# Fitting a minibinder to a Spore coat protein U domain

How can a small protein grip a surface made of β-strands and the loops beside them? Backbone groups there need hydrogen-bond partners, aromatic side chains offer oily patches, and charged residues give up their water only at a cost. The target that poses this problem is a bacterial Spore coat protein U domain-containing protein.

Target sequence: MRRIAIALTGLALLTAPAFAETLERTVKANSRSAIGGFLSYEVDTCYAADIPDVKVRQSPAHGTIQILPHEQALSQDSRCPGKKVRGLAYVYTPQRGYKGADEVVLDVPWRSNDLNPPTTLTYTYRIRVE

Starting minibinder, 87 residues: QRRIPGTFVFDPDEGEVFVANDPDAPPEDILSFTPEQAERFKRLAREELGLAVGFAYDRATGRFMLPLGHYPDEVQERLRALYREVQ

Modelled complex:
């Protein structure tokens, strides 16, 4: 049992495991496609945070995944409009001739600031190859 | 300094959309939706605010999440008003 007596001091300890995100992406057969990516930025300065060492928890069953440098401009409606932030792109290549479903699970080590202990953000990409 | 991490969603109409995740935000700063509410909210945000919003999806609960910290305060207030409308 978690130490419920500690519940009064640590809301995250009681209510919030690390978020798991599931995203869907349709890609063309016999093509190499970006299916997602990662970036992190500091809210007040708009500077990019360090690029994490992303780990592949589950490789695609019917293709390959590459983790590559990428730069993304934040939307004009964000706190950091138009700011280009360096991060990562995830590039999927299905096996030649494959059509159907595939899946990739990636773990991103991350911390909200330098004083917080690190955690893991888990991203699941559900892929349709058409 | 607080950091906002995220990923990208590839929307056919909007292109790449940043999907923020802000696990250190207080709960009141993370909007939470059923799938139906999220779809209505996405449509209203585009139509009324000109915003292409992306959601983090929690597979364990089946709920969609939108952390507000990615947006300036005025935009957060407008997003909260839309949120109340779809509840």
């Amino acid at each position: 049992m978690r130490r419920i007596a500690i519940a009064l001091t640590g809301l995250a300890l009681l209510t919030a495991p690390a978020f798991a995100e599931t995203l869907e992406r349709t890609v063309k057969a016999n093509s190499r496609s970006a299916i997602g990516g990662f970036l992190s930025y500091e809210v007040d300065t708009c500077y990019a945070a360090d690029i994490p060492d992303v780990k592949v928890r589950q490789s695609p069953a019917h293709g390959t995944i590459q983790i590559l440098p990428h730069e993304q401009a934040l939307s004009q409606d964000s706190r950091c409009p138009g700011k280009k932030v360096r991060g990562l792109a995830y590039v999927y290549t299905p096996q030649r001739g494959y059509k159907g479903a595939d899946e990739v699970v990636l773990d991103v080590p991350w911390r909200s600031n330098d004083l917080n202990p690190p955690t893991t953000l888990t991203y699941t990409y559900r892929i349709r190859v058409e | 300094q607080r950091r906002i991490p995220g990923t990208f969603v590839f929307d056919p109409d909007e292109g790449e959309v940043f999907v923020a995740n802000d696990p250190d935000a207080p709960p009141e700063d993370i909007l939470s939706f059923t799938p139906e509410q999220a779809e209505r909210f996405k449509r209203l945000a585009r139509e009324e605010l000109g915003l292409a919003v992306g959601f983090a999806y929690d597979r364990a609960t089946g709920r969609f999440m939108l952390p507000l910290g990615h947006y300036p305060d005025e935009v957060q207030e407008r997003l909260r008003a839309l949120y109340r409308e779809v509840q």

None of these binders has been made or assayed, so all structures and binding effects are predictions. Each candidate is built from, and compared with, the working design, meaning the best so far.

## The first strand and the flanking loops

What happens when the binder takes R3N and H70W?

Result: Predicted binding is greatly reduced. Binder R3, in the first strand, forms salt bridges with target E42 and D114, while binder loop residue H70 hydrogen-bonds to target Y41. Asparagine lacks the charge and tryptophan is bulkier than histidine. Either could matter, but the candidate cannot be placed reliably on the target.

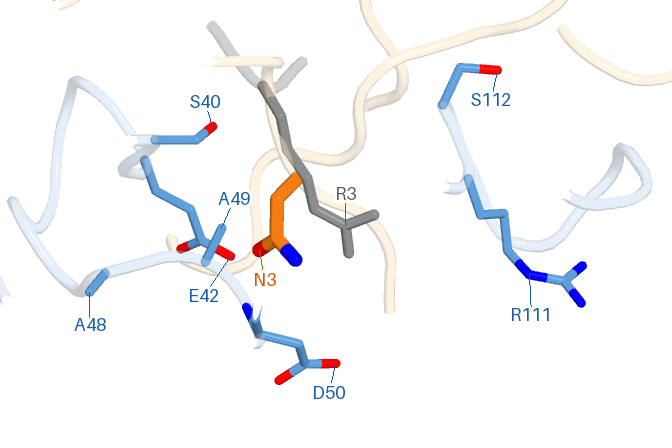
R3N is shown near target E42 and S112, with the old side chain gray, the new one orange and target residues blue. These views use one predicted model apiece and draw its polar contacts as dashes; only those that persist from model to model count as bonds in the text.

How does R3F fare alongside F8H?

Result: The calculation strongly disfavors the pair. Phenylalanine cannot replace the salt bridges of binder R3, and histidine is more polar than binder F8, which lies along target G36 through L39. With no trustworthy model of the complex, both explanations remain inferences.

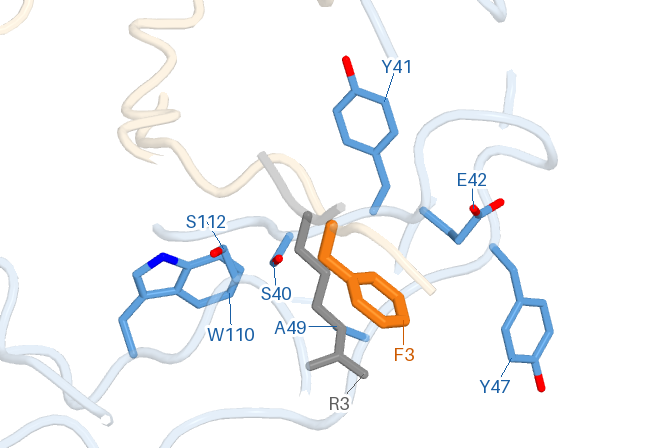
R3F appears with target Y41, E42 and W110.

What do two new aromatic rings, T7F and D24F, do?

Result: They are predicted to be harmful. Binder T7 hydrogen-bonds to target Y125 and the G37 backbone, and binder loop residue D24 to target S112 and N116. Phenylalanine side chains can make none of these bonds, a plausible cost, although their placement is uncertain.

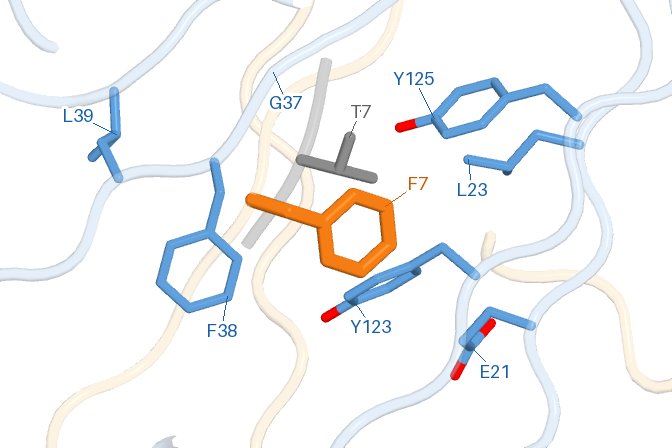
T7F is drawn among target L23, G37, Y123 and Y125.

What follows from R3E together with D58I?

Result: Predicted binding falls sharply. Glutamate would bring negative charge to where binder R3 meets the acidic target E42 and D114, whereas binder D58, in the fourth strand, only grazes target A20. Losing the positive charge is a suspect common to all the position 3 mutations, but no dependable structure confirms it.

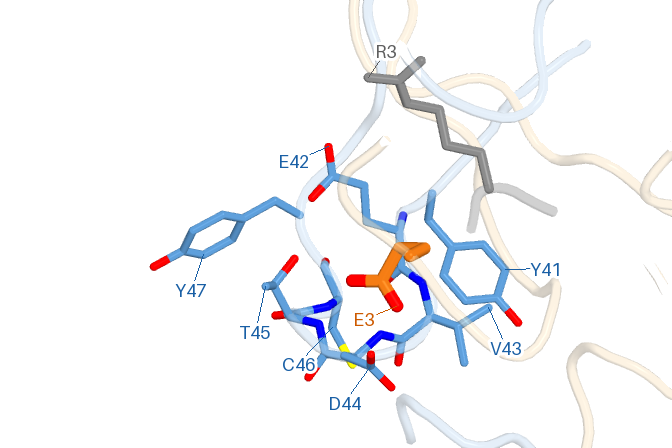
R3E, laid onto the earlier design's pose, is shown with target E42, V43 and D44.

How do the loop mutations P23W and H70T compare?

Result: Together they are strongly disfavored. Binder P23 rests against target W110, and binder H70 against target Y41 and S78. Tryptophan may crowd the first site and threonine may fall short at the second, though the calculation settles on no clear arrangement.

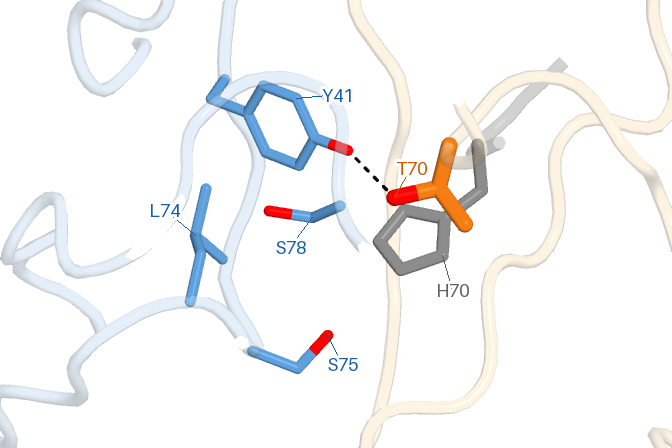
H70T appears beside target Y41, L74 and S78.

What is the effect of R2T with I4V?

Result: Predicted binding is reduced. Binder R2 and I4 pair their backbones with target V43 and Y41, respectively, and the isoleucine also touches both. The replacements could in principle keep those bonds, and the candidate's geometry is too uncertain to explain the loss.

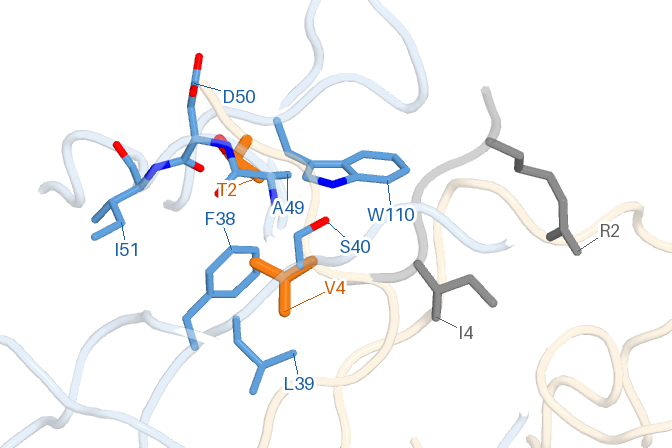
I4V and R2T are overlaid on the earlier design's pose, with target F38, S40 and W110.

What about G6P combined with Y57F?

Result: This candidate is predicted to be very harmful. Binder G6 shares a backbone hydrogen bond with target L39, while binder Y57 merely brushes target A20 through T22. Proline has no amide hydrogen and restricts the backbone, so it may disrupt strand pairing. No reliable complex is available to check this.

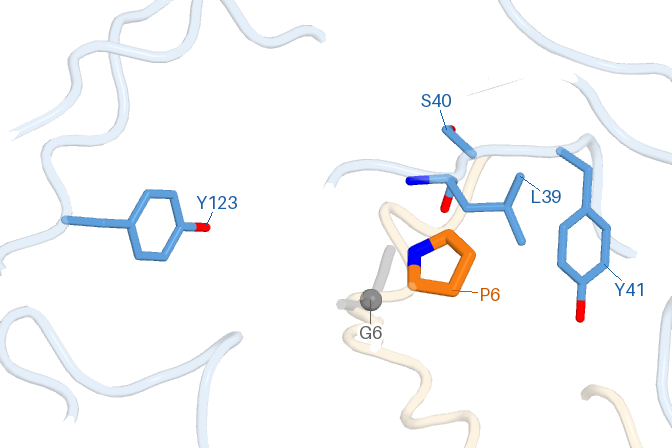
G6P is shown with target L39, S40 and Y41.

## The neighboring strands and the rim

How does the binder respond to E16P and M65R?

Result: Predicted binding is greatly improved, and this candidate becomes the working design. In the fifth strand, binder M65 has no lasting target contact, but R65 forms a salt bridge with target E21. In the second strand, binder P16 touches target Q72 as the glutamate did. Binder F10 also gains a backbone hydrogen bond to target R25. The new charge pair is an appealing explanation, but neither mutation is tried alone.

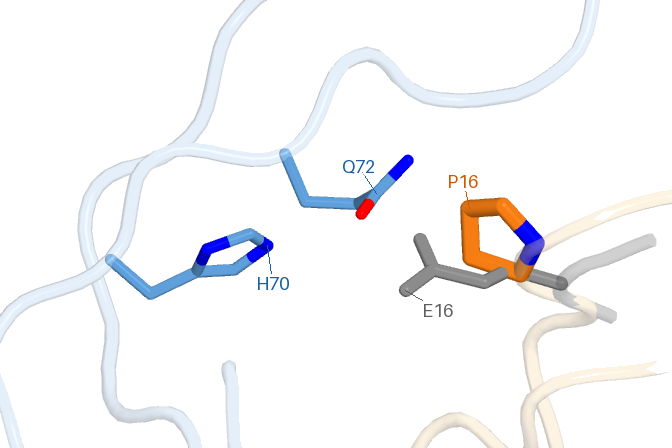
E16P is drawn beside target H70 and Q72.

What do G69N and Y71I do in the binder loop facing target R79?

Result: The calculation disfavors them. The backbones of binder G69 and Y71 both hydrogen-bond to target R79. Afterward, N69 has no persistent partner and I71 leans on target D77. Binder I4 also loses its packing against target Y41, and the contacts gained elsewhere apparently do not compensate. Side-chain changes can thus cost backbone bonds, perhaps by reshaping a loop.

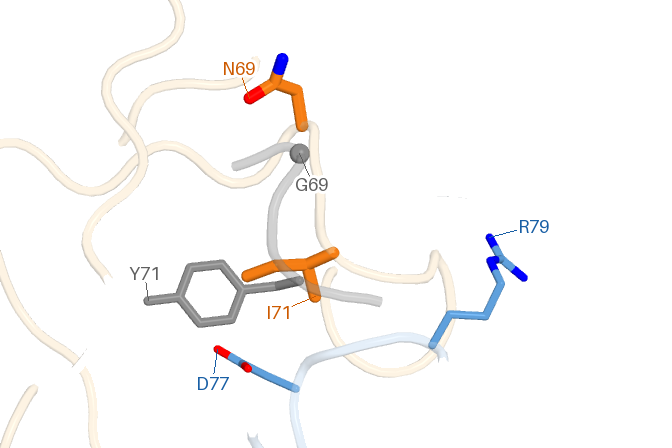
Y71I and G69N appear with target D77 and R79.

## The center of the strand pairing

How does I4V fare when its partner is G6M?

Result: Predicted binding is much reduced. Both positions keep their backbone bonds, but binder V4 no longer nestles against target Y41, while M6 now presses on target L39 and Y41. Binder F18 loses target L39, and binder H70 loses its hydrogen bond to target Y41. Methionine may displace these neighbors. Taken with the proline candidate, this suggests that position 6 has little room for a side chain.

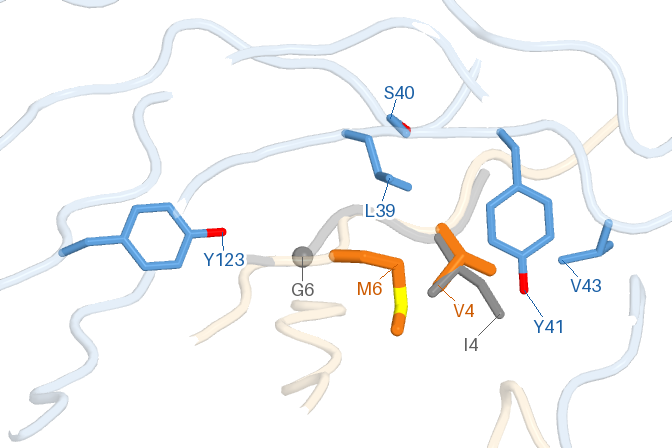
I4V and G6M are shown with target L39, Y41 and V43.

What happens with P5A and R59H?

Result: The pair is predicted to be helpful and is carried forward. Binder A5 keeps proline's contacts with target F38 and W110 but gives up L121. Binder loop residue H59 touches target T22 more lightly than arginine did, and binder D24 gains hydrogen bonds to target N113 and N116, while some other contacts fade. Alanine generally suits a strand better than proline, but the contacts alone do not settle the cause.

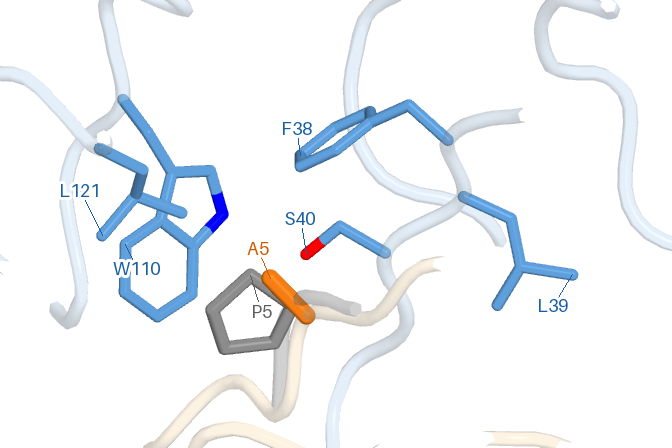
P5A is drawn with target F38, W110 and L121.

What comes of A5T together with G69W?

Result: The calculation strongly disfavors this candidate. Binder T5 adds hydrogen bonds to target S40 and W110, and binder W69 reaches target V43 while keeping its backbone bond to R79. However, binder R3 loses its backbone pairing with target S112, and binder T7 leaves target L23. Binder R2 gains a salt bridge to target D44 but nears the like-charged target R79. Local gains may come at the expense of the wider fit.

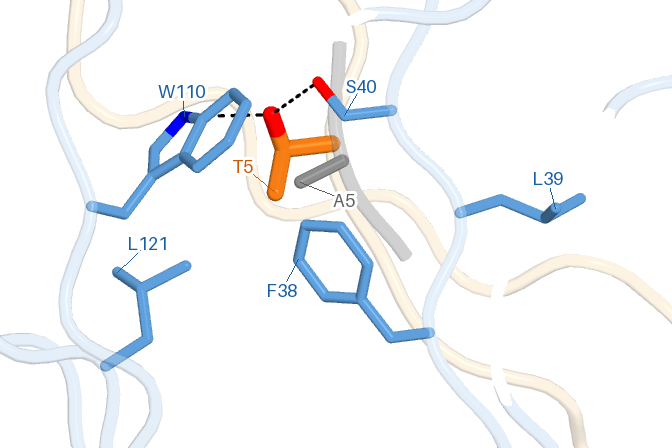
A5T appears among target F38, S40 and W110.

How do I4R and F18M affect the interface?

Result: They are predicted to be very harmful. Binder R4 still touches target Y41, but lacks isoleucine's contact with target V43 and its backbone bonds to S40 and Y41. In the second strand, binder M18 only skims target L39, where phenylalanine sat snugly. Loosened strand pairing and poorer hydrophobic cover could both contribute.

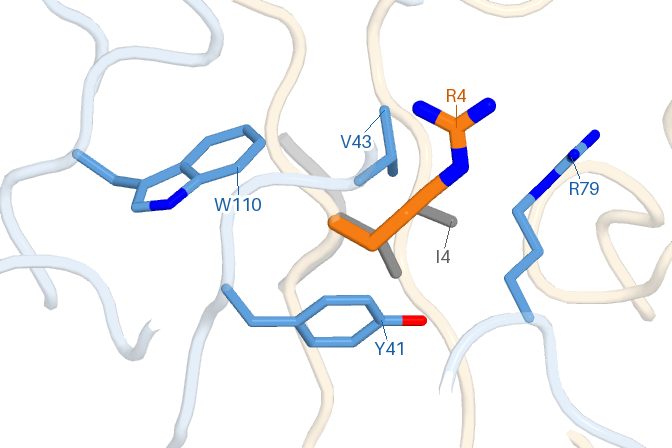
I4R is shown near target Y41, V43 and R79.

What does F8S do in company with H70M?

Result: Predicted binding drops steeply. In the working design, binder F8 covers target G37, L39 and Q72, and binder H70 hydrogen-bonds to target Y41. Serine offers far less surface, and methionine is a poor hydrogen-bond partner. These are likely costs, though the candidate has no well-defined position on the target.

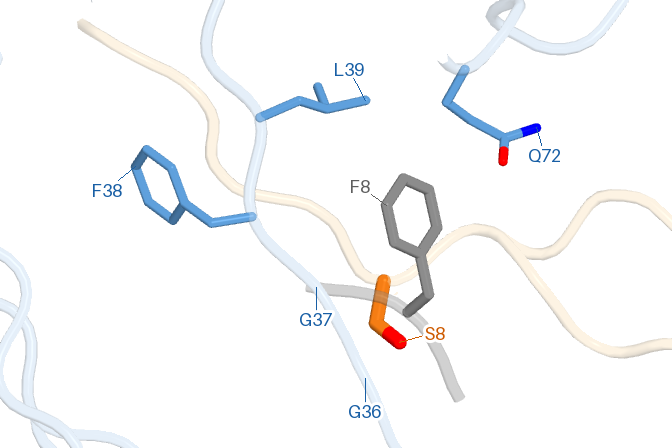
F8S, superimposed on the earlier design's pose, is drawn with target G37, L39 and Q72.

## The edges of the interface

How do the binder loop mutations F55L and H59P fare?

Result: The calculation favors them, and both enter the working design. Binder L55 gives up phenylalanine's faint contact with target E21. Binder P59 settles against target A20 and E21, replacing histidine's light touch on T22. Binder F8 also shifts from target L39 toward target G36 and H70. Proline may steady the loop in a useful shape, although its share cannot be separated from leucine's.

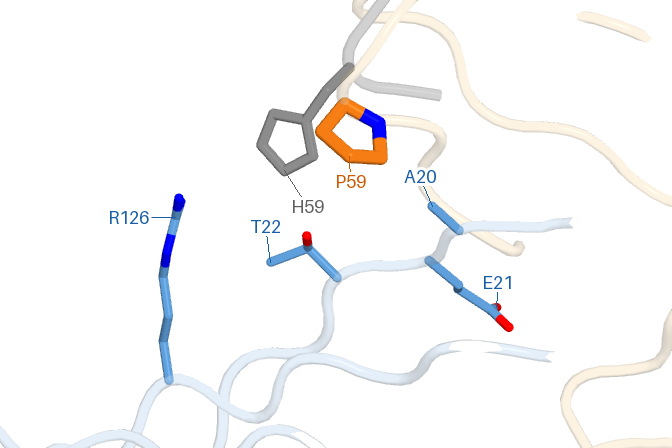
H59P appears with target A20, E21 and T22.

What is the effect of R65I and P72Q?

Result: Predicted binding is essentially unchanged, and the working design stays as it is. Binder R65, which by now rests on target F19 instead of pairing with E21, gives way to an isoleucine with no stable contact. Binder Q72 trades proline's packing against target S78 and R79 for hydrogen bonds to the backbone of target Q76, D77 and S78. Gains and losses may cancel, or both positions may be tolerant.

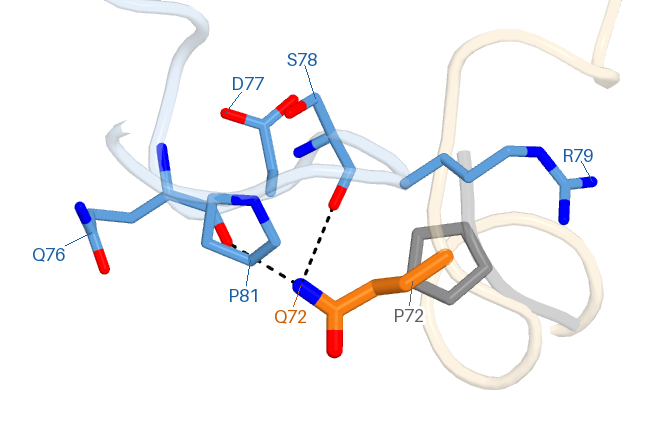
P72Q is shown beside target Q76, D77, S78 and R79.

## The whole interface

The best design overall carries P5A, E16P, F55L, R59P (by way of histidine) and M65R. Its predicted binding is greatly improved over the start, and its interface is modelled with confidence.

Final sequence: QRRIAGTFVFDPDEGPVFVANDPDAPPEDILSFTPEQAERFKRLAREELGLAVGLAYDPATGRFRLPLGHYPDEVQERLRALYREVQ

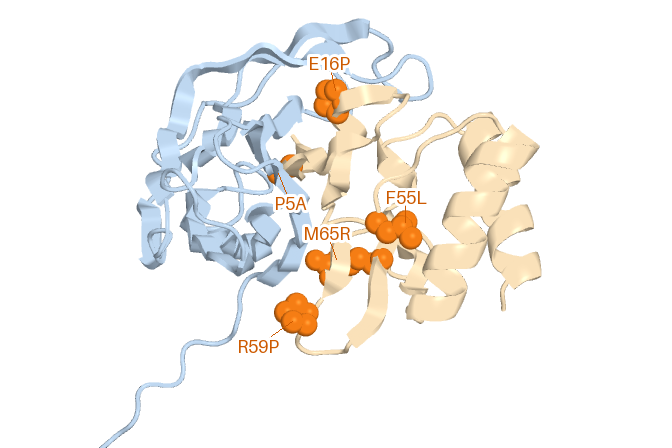
The final complex shows the target in pale blue and the binder in pale orange, with side chains that differ from the start as orange spheres.

What does this target want from a binder? The predictions favor a strand that pairs its backbone with target L39, Y41 and V43. Along that binder strand, they favor arginine at 3 for target E42 and D114, isoleucine at 4, a small alanine at 5 and glycine at 6. Farther on, the best design keeps a threonine hydroxyl at 7 for target Y125 and aromatic rings at 8 and 10.

Around the strand, the favored designs keep binder F18 against target L39, binder P23 against target W110, and a polar binder D24 near target S112. They also retain binder G69 and H70, whose backbones hold target R79 while the histidine bonds to target Y41. Prolines at binder 16 and 59 and arginine at 65 belong to favored pairs, although the arginine appears replaceable alongside P72Q.

The predictions disfavor candidates that remove the positive charge at binder 3, enlarge 6, or replace residues 4, 7, 8, 69 or 70, sometimes even when new contacts form. Because the mutations come in pairs, each single-position preference is an inference.